# Fitting an antibody to the helical surface of TerC

The surface this antibody covers on TerC, a tellurium resistance protein from Acinetobacter, is mostly helical. It offers a hydrophobic patch of leucine and isoleucine alongside polar side chains, lysines and a glutamate. The binder is an Fv, the paired heavy and light variable domains. All structures and binding outcomes here are computed, and none is measured.

Target sequence: MTYTELQIKLLEMGLSIKDLATLLGMNPNSITNYKSAGIIPLNLAITVTLIANLKKVDLSPEEIINEVKRRHANNLIENN

Starting binder: VH: QVQLQESGPGLVKPSQTLSLTCSFSGFPFDDAEEAIGWIRQPSGKGLEWLAYIRTDGNTFYNPSLKSRLTISKDTSKNQVSLKITSVTAADTAVYFCARQYNDFFDYWGQGTLVTVSS VL: DIQMTQSTSSLSASVGDRVTITCRASQRIDLAVAWYQQKPGKAVKLLIYYARFLQSGVPSRFSGSGSGTDYTLTISSLQQEDFATYFCQQGYSYVDTFGQGTKLEIK

Backbone model:
Amino acid sequence: MTYTELQIKLLEMGLSIKDLATLLGMNPNSITNYKSAGIIPLNLAITVTLIANLKKVDLSPEEIINEVKRRHANNLIENN
Amino acid sequence: QVQLQESGPGLVKPSQTLSLTCSFSGFPFDDAEEAIGWIRQPSGKGLEWLAYIRTDGNTFYNPSLKSRLTISKDTSKNQVSLKITSVTAADTAVYFCARQYNDFFDYWGQGTLVTVSS
Amino acid sequence: DIQMTQSTSSLSASVGDRVTITCRASQRIDLAVAWYQQKPGKAVKLLIYYARFLQSGVPSRFSGSGSGTDYTLTISSLQQEDFATYFCQQGYSYVDTFGQGTKLEIK
């Protein structure tokens, strides 16, 4: 996935880079910096592709991702 | 509403430094997707991109002019500035500032004419 | 640098006509093209970004298409206010480059 392909996928989903960064717990500058390399890291490309496919079948990527984040935060607290 | 306004000297002598200021309003200029850039247009000619500065302070310059250009921002004043050193008659143009969003310039100022003449 | 070429510098048309303006990149640019409108005494206006997406507030008679190196701006039914100069721009690299412009004039 190129940086341009990422931008077009986000536009088709009605998402900004800021929206994606918030959803994934990333710094937005880390995403915009991939423009100079031109290529998106594989894990980000897979994640964005999965998000797009979930929206096509009318599932909420936000609900799924936020539940994973909530459980992760609880695991860090309980294992400390 | 997004607004950008250029200010500059109007007339500059050859070999001097041209200083331009872009004053902007209607957006906080804090998103990673945003930059403010400068584009110029000589009379009857096309558009030439000069530089842009991103919200994180990273700067990008037209390689053909890079040695003569300095872009900076002052977020407390909502201003972006451009300096062009060692000007010649070839630097005579209308100078625009514009907001870049999603890699393209979505809002432009009206432009300010700068003439380089003895 | 990526060169953007608008082979037509001036085009004459009548109100109601369908108008197509073309732009060619010196290499493939993966749809990273914008189209701008410039009128004397007015701010430059973004019309189309990423080859086909319409900027907010731009009339639906404007559309964009293309792929690879070849891109077009289309006005489906020309209005009086559409007589202007039109520029393409590539955003594929961080070095932004513009076409030379196409002036659309009343026939």

The prefixes H: and L: mark the binder's heavy and light chains, and unprefixed residues belong to the target. Numbering runs sequentially along each chain, with no antibody numbering scheme. Each round makes replacements in the parent, the best design so far, and only improvements carry forward.

## Round 1

H:E33, in CDR-H1, rests against I17 and hydrogen-bonds to its backbone, while L:D30, in CDR-L1, touches T4. Does H:E33->W + L:D30->L give better affinity than the parent has?

Prediction: No, far poorer affinity. The variant has no reliable bound arrangement. Tryptophan may be too bulky for the glutamate's place, although either replacement could be responsible.

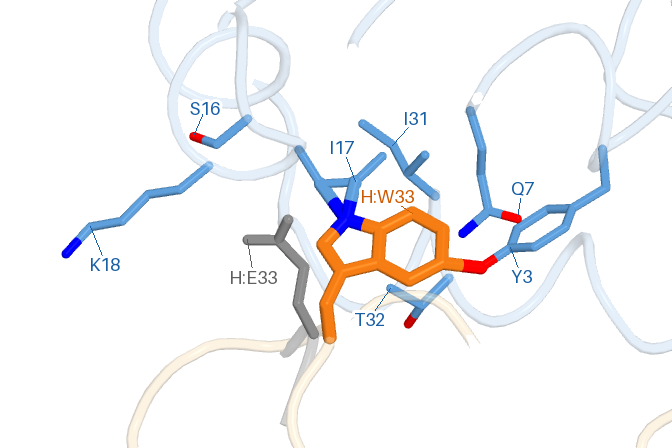
H:E33->W near Q7, I17 and K18, with the old side chain gray, the new one orange and target residues blue. These views use one predicted model apiece and draw its polar contacts as dashes; the text goes by what most predictions agree on, which may be fewer bonds.

## Round 2

L:L31 leans on I8, and L:G91, in CDR-L3, hydrogen-bonds to K35 through its backbone. Is the binder improved by L:L31->A + L:G91->Y?

Prediction: It appears not; binding is about the same, and the parent stays. Alanine only grazes I8. Tyrosine keeps the bond to K35, plausibly because a backbone bond needs no particular side chain.

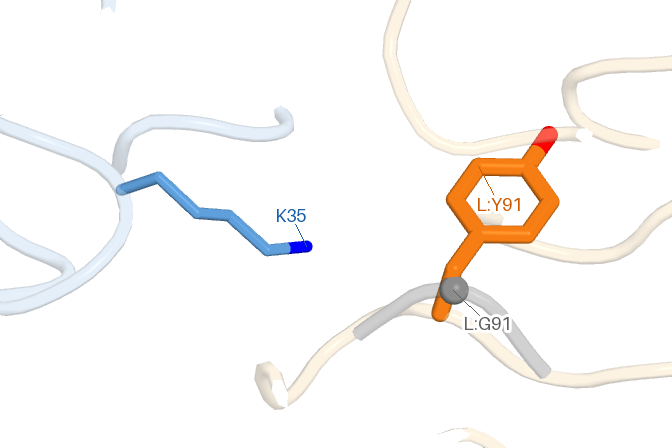
L:G91->Y beside K35.

## Round 3

H:D31 forms a salt bridge with K18, and H:D103, in CDR-H3, forms one with K35. Does H:D31->E + H:D103->V show enhanced affinity over the parent?

Prediction: No, diminished. Glutamate hardly reaches K18, and valine touches K35 without balancing its charge. K35 gains hydrogen bonds to H:Y52 and H:Q100 but loses its bond to L:G91. The missing salt bridges may outweigh the gains.

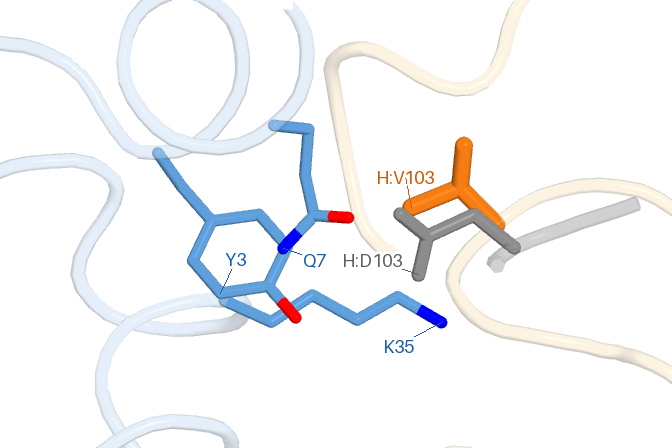
H:D103->V with Y3, Q7 and K35.

## Round 4

H:R54, in CDR-H2, hydrogen-bonds to T32, and L:D30 lies against T4. How does H:R54->P + L:D30->N affect the thermodynamic favourability of binding?

Prediction: It goes down sharply, and no dependable complex emerges. Proline cannot supply arginine's hydrogen bond and may distort the loop, but its effect is not separable from the asparagine's.

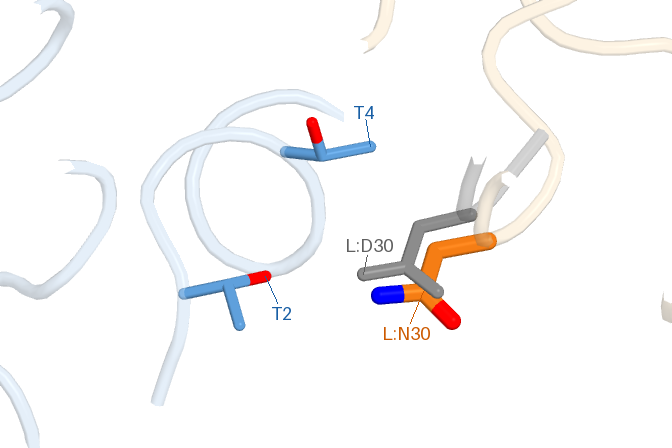
L:D30->N near T2 and T4.

## Round 5

H:D103 pairs with the charge of K35, which L:Y94 only brushes. Does H:D103->M + L:Y94->W favour or disfavour binding?

Prediction: It does neither, so the parent stays. Methionine touches K35 without a salt bridge, while tryptophan lies against K35 and hydrogen-bonds to S36. Elsewhere, the light chain gains bonds to T2 and K35 as the heavy chain loses bonds to K18 and T32. Gains and losses may cancel.

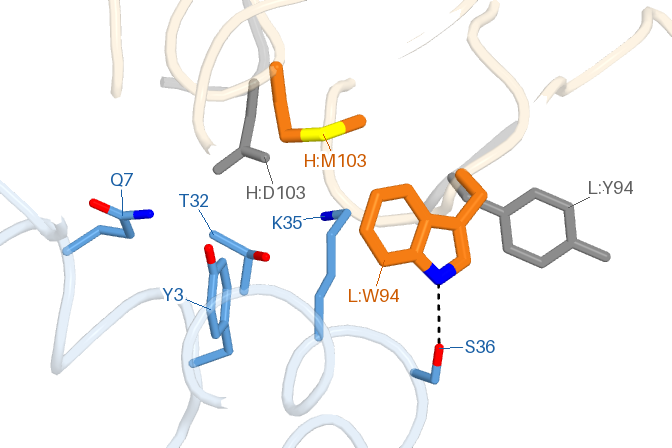
H:D103->M + L:Y94->W around K35 and S36.

## Round 6

The small H:A32 nestles against P28 and N29. Does H:A32->Y leave affinity intact?

Prediction: No, affinity drops steeply. This replacement alone leaves the binder without a convincing placement, suggesting that an aromatic ring does not fit where the methyl group sits.

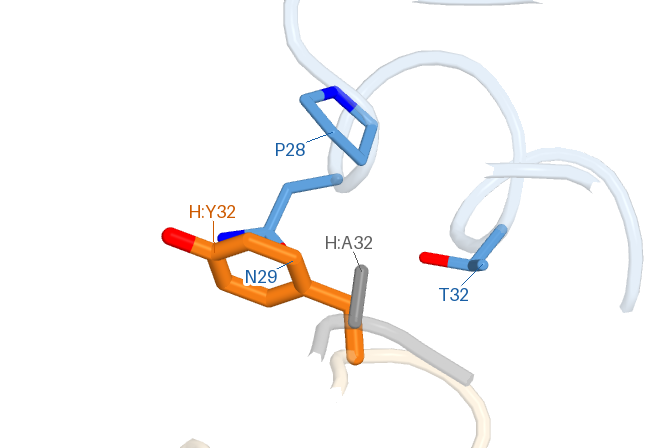
H:A32->Y beside P28, N29 and T32.

## Round 7

H:E33 bonds to the backbone of I17, and H:D56, in CDR-H2, touches N29. Does H:E33->H + H:D56->Y give better affinity than the parent has?

Prediction: No, much poorer affinity. The complex is too uncertain to read contacts from. Both replacements exchange an acid for a ring, so lost charge or added bulk could be the cause.

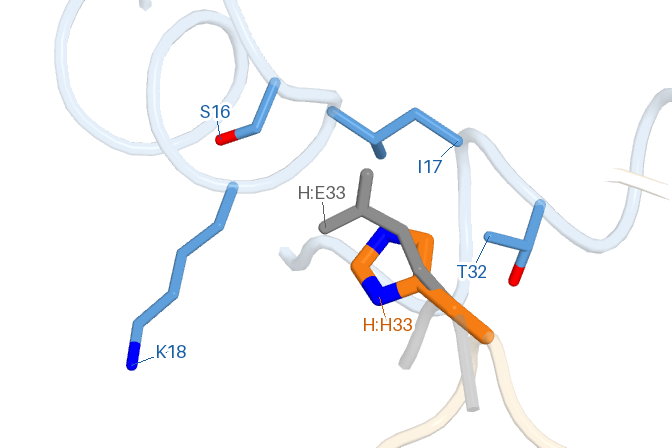
H:E33->H near S16, I17 and K18.

## Round 8

H:R54 bonds to T32, while L:D30 meets T4. Is the binder improved by H:R54->L + L:D30->H?

Prediction: It appears not; binding worsens greatly, with no trustworthy arrangement. These positions now fare badly without proline, so loop distortion by proline cannot explain both results. Which position matters more remains open.

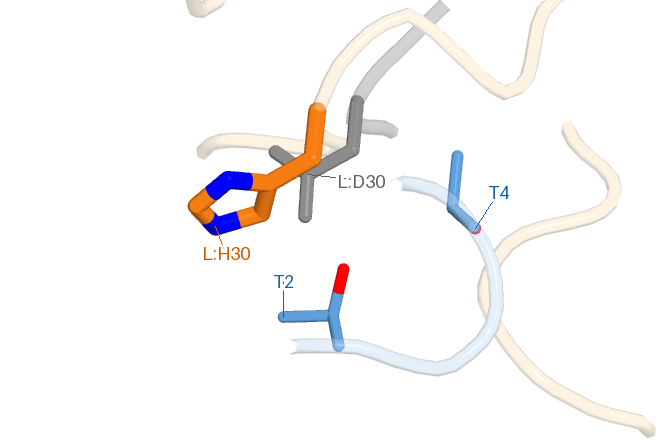
L:D30->H near T2 and T4.

## Round 9

In CDR-L3, L:S93 and L:Y94 make only glancing contact with K35. Does L:S93->T + L:Y94->I show enhanced affinity over the parent?

Prediction: Yes, enhanced, and this variant becomes the parent. Threonine still only skims K35, but isoleucine settles against K35 and S36, which may explain the gain, though neither replacement is tested alone. Elsewhere, H:N102 rests on Q7, and L:D30 bonds to T2 while approaching the like-charged E5.

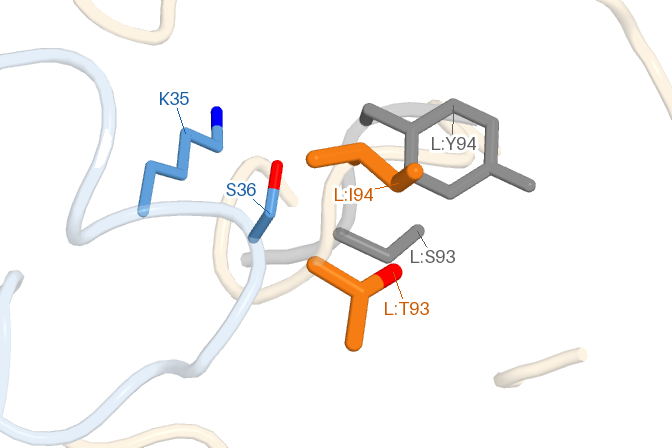
L:S93->T + L:Y94->I beside K35 and S36.

## Round 10

H:A32 sits against P28 and N29, and H:Y101 grazes S16. How does H:A32->M + H:Y101->T affect the favourability of binding?

Prediction: It goes down. Methionine keeps alanine's partners, but threonine makes no lasting contact. H:N102 lets go of Q7, and H:D31 loses its salt bridge to K18. Crowding by methionine or a shift in CDR-H3 could account for this.

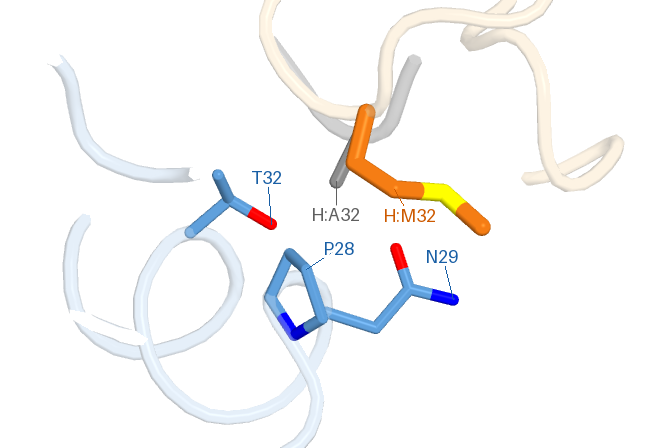
H:A32->M with P28, N29 and T32.

## Round 11

H:N102, in CDR-H3, touches Q7 and hydrogen-bonds to it. Does H:N102->R favour or disfavour binding?

Prediction: It favours binding, and the replacement joins the parent. Arginine keeps a bond to Q7, lies along L11 and hydrogen-bonds to the backbone of L15. Its length probably lets it cover hydrophobic surface while its tip reaches a backbone carbonyl. H:E33 also gains a bond to Q7 and L:Y92 meets T4, although the links from H:D31 to K18 and from L:D30 to T2 disappear.

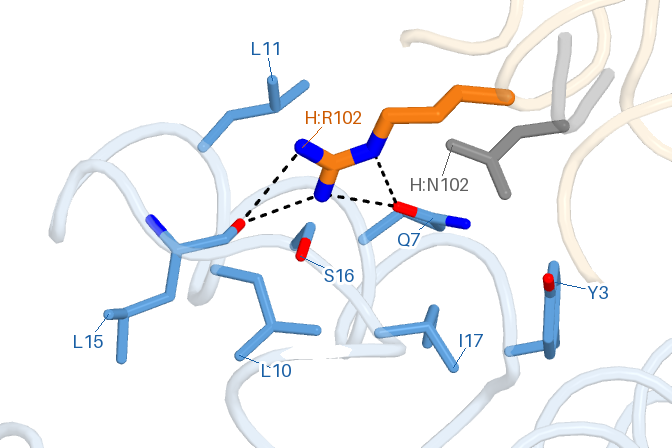
H:N102->R among Q7, L11 and L15.

## Round 12

H:E33 now hydrogen-bonds to Q7 as well as the backbone of I17. Does H:E33->G leave affinity intact?

Prediction: No, affinity drops. Glycine makes only faint contact with I17 and T32. Since it adds no bulk, the loss suggests that glutamate's own interactions matter, though a more flexible loop may contribute.

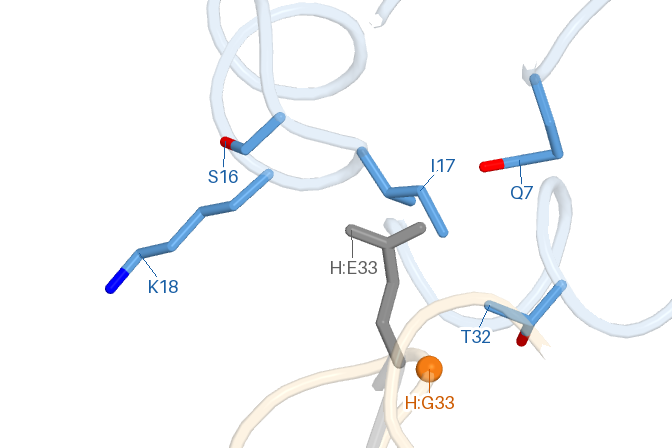
H:E33->G near Q7, I17 and T32.

## Round 13

L:L31 rests on I8, and L:I94 on K35. Does L:L31->G + L:I94->V give better affinity than the parent has?

Prediction: Yes, better affinity, and both replacements carry forward. Glycine gives up I8, valine fits against K35 and S36, and L:A32 reaches T4. Smaller side chains may let the light chain settle more snugly, but neither replacement can take sole credit.

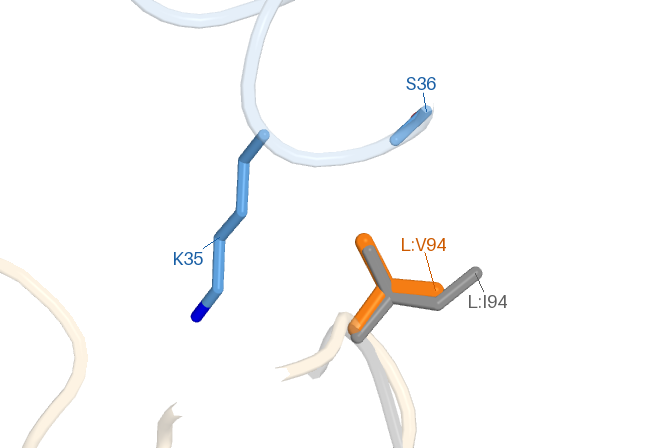
L:I94->V beside K35 and S36.

## Round 14

H:E33 bonds to Q7 and the I17 backbone, while H:R102 spans Q7, L11 and L15. Is the binder improved by H:E33->N + H:R102->Y?

Prediction: It appears not; binding worsens greatly. Asparagine touches I17 without glutamate's hydrogen bonds. Tyrosine meets Q7 and I17 and bonds to the I17 backbone, but leaves L11 and L15. The new contacts seem a poor substitute for the polar network around Q7.

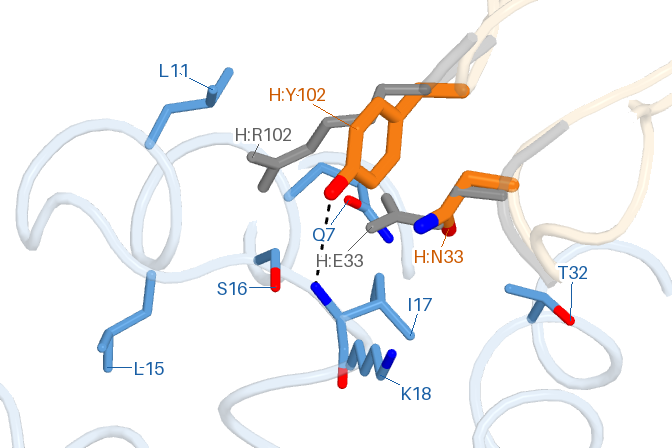
H:E33->N + H:R102->Y around Q7, L11, L15 and I17.

## Round 15

L:Y50, in CDR-L2, lies across T4, Q7, I8 and L11 on one helix face. Does L:Y50->W show enhanced affinity over the parent?

Prediction: No, diminished. Tryptophan covers the same residues, H:D103 gains a bond to Q7, and L:A32 loses T4. These contacts do not clearly explain the decline.

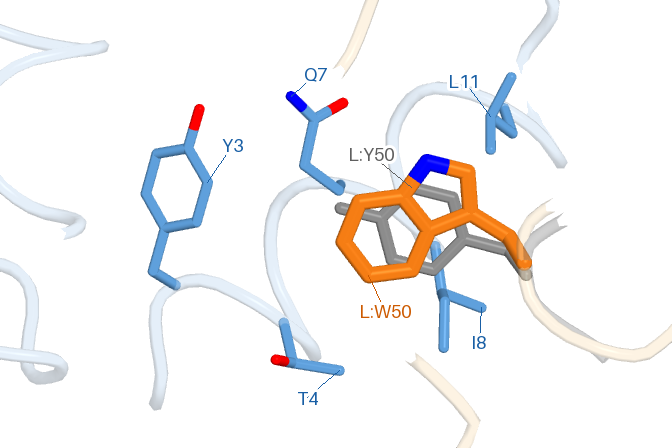
L:Y50->W with T4, Q7, I8 and L11.

## Round 16

H:E33 holds Q7 and I17, while L:D30 now just brushes T4 and I8. How does H:E33->R + L:D30->Y affect the favourability of binding?

Prediction: It goes down sharply, leaving no credible bound structure. Arginine reverses the charge and cannot accept hydrogen bonds as glutamate does. That is a plausible cause, though tyrosine may add to the damage.

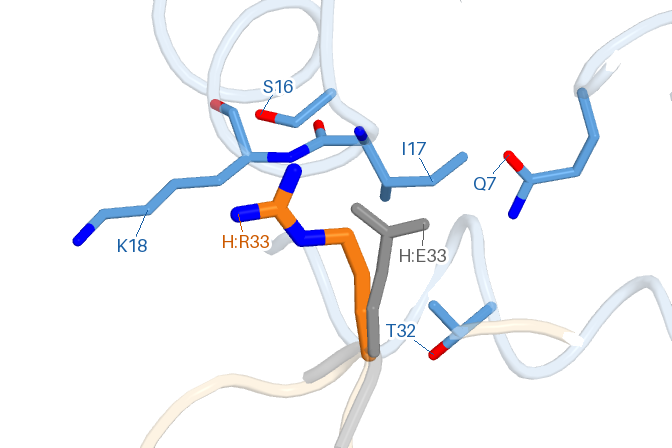
H:E33->R laid onto the parent's pose, near Q7, I17 and K18.

## Round 17

H:R102 engages Q7, L11 and L15, and H:D103 forms its salt bridge with K35. Does H:R102->L + H:D103->N favour or disfavour binding?

Prediction: It disfavours binding. Leucine scarcely reaches Q7 and L11, and asparagine holds K35 with a hydrogen bond in place of the salt bridge. Lost reach and lost charge pairing may both contribute.

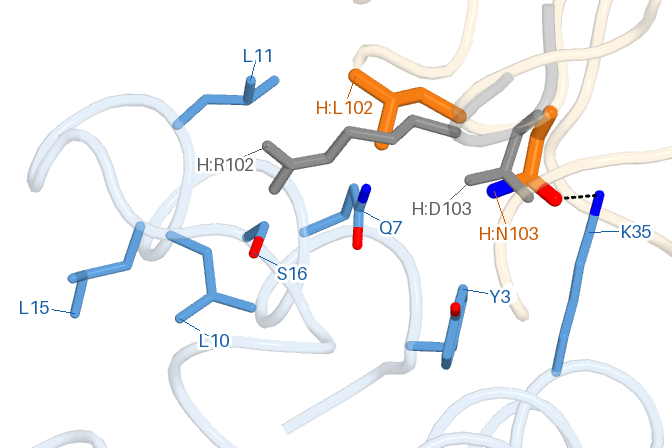
H:R102->L + H:D103->N with Q7, L11, L15 and K35.

## What this target wants

The best design is the round 13 variant, which is predicted to bind far better than the start. It differs from the start by H:N102->R + L:L31->G + L:S93->T + L:Y94->V.

Final binder: VH: QVQLQESGPGLVKPSQTLSLTCSFSGFPFDDAEEAIGWIRQPSGKGLEWLAYIRTDGNTFYNPSLKSRLTISKDTSKNQVSLKITSVTAADTAVYFCARQYRDFFDYWGQGTLVTVSS VL: DIQMTQSTSSLSASVGDRVTITCRASQRIDGAVAWYQQKPGKAVKLLIYYARFLQSGVPSRFSGSGSGTDYTLTISSLQQEDFATYFCQQGYTVVDTFGQGTKLEIK

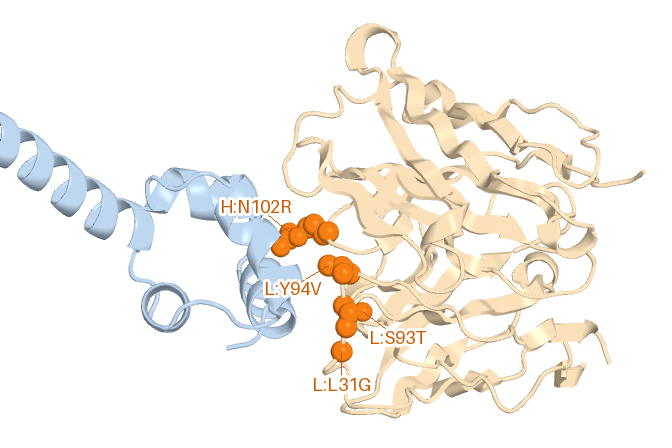
The final complex, with the target pale blue, the binder pale orange and side chains that differ from the start as orange spheres.

The predictions favour a polar network around Q7, with glutamate at H:33 reaching the I17 backbone and arginine at H:102 reaching across L11 to the L15 backbone. They prefer alanine at H:32, against P28 and N29, and tyrosine over tryptophan at L:50. Single replacements support each of these choices. In the model, L:Y49 and L:F53 also cover L11, and L:R52 pairs with E12, but these positions are untested.

Around K35 and S36, the favoured design has a compact branched side chain at L:94, threonine at L:93 and aspartate at H:103. It also has glycine at L:31. This evidence comes from paired replacements, and the aspartate's salt bridge appears dispensable in one combination.

The predictions argue against bulk at H:32 and against giving up H:E33 or H:R102. Replacing H:R54, H:D56 or L:D30 also calls for caution: every such variant is predicted to bind far worse, although none isolates those positions.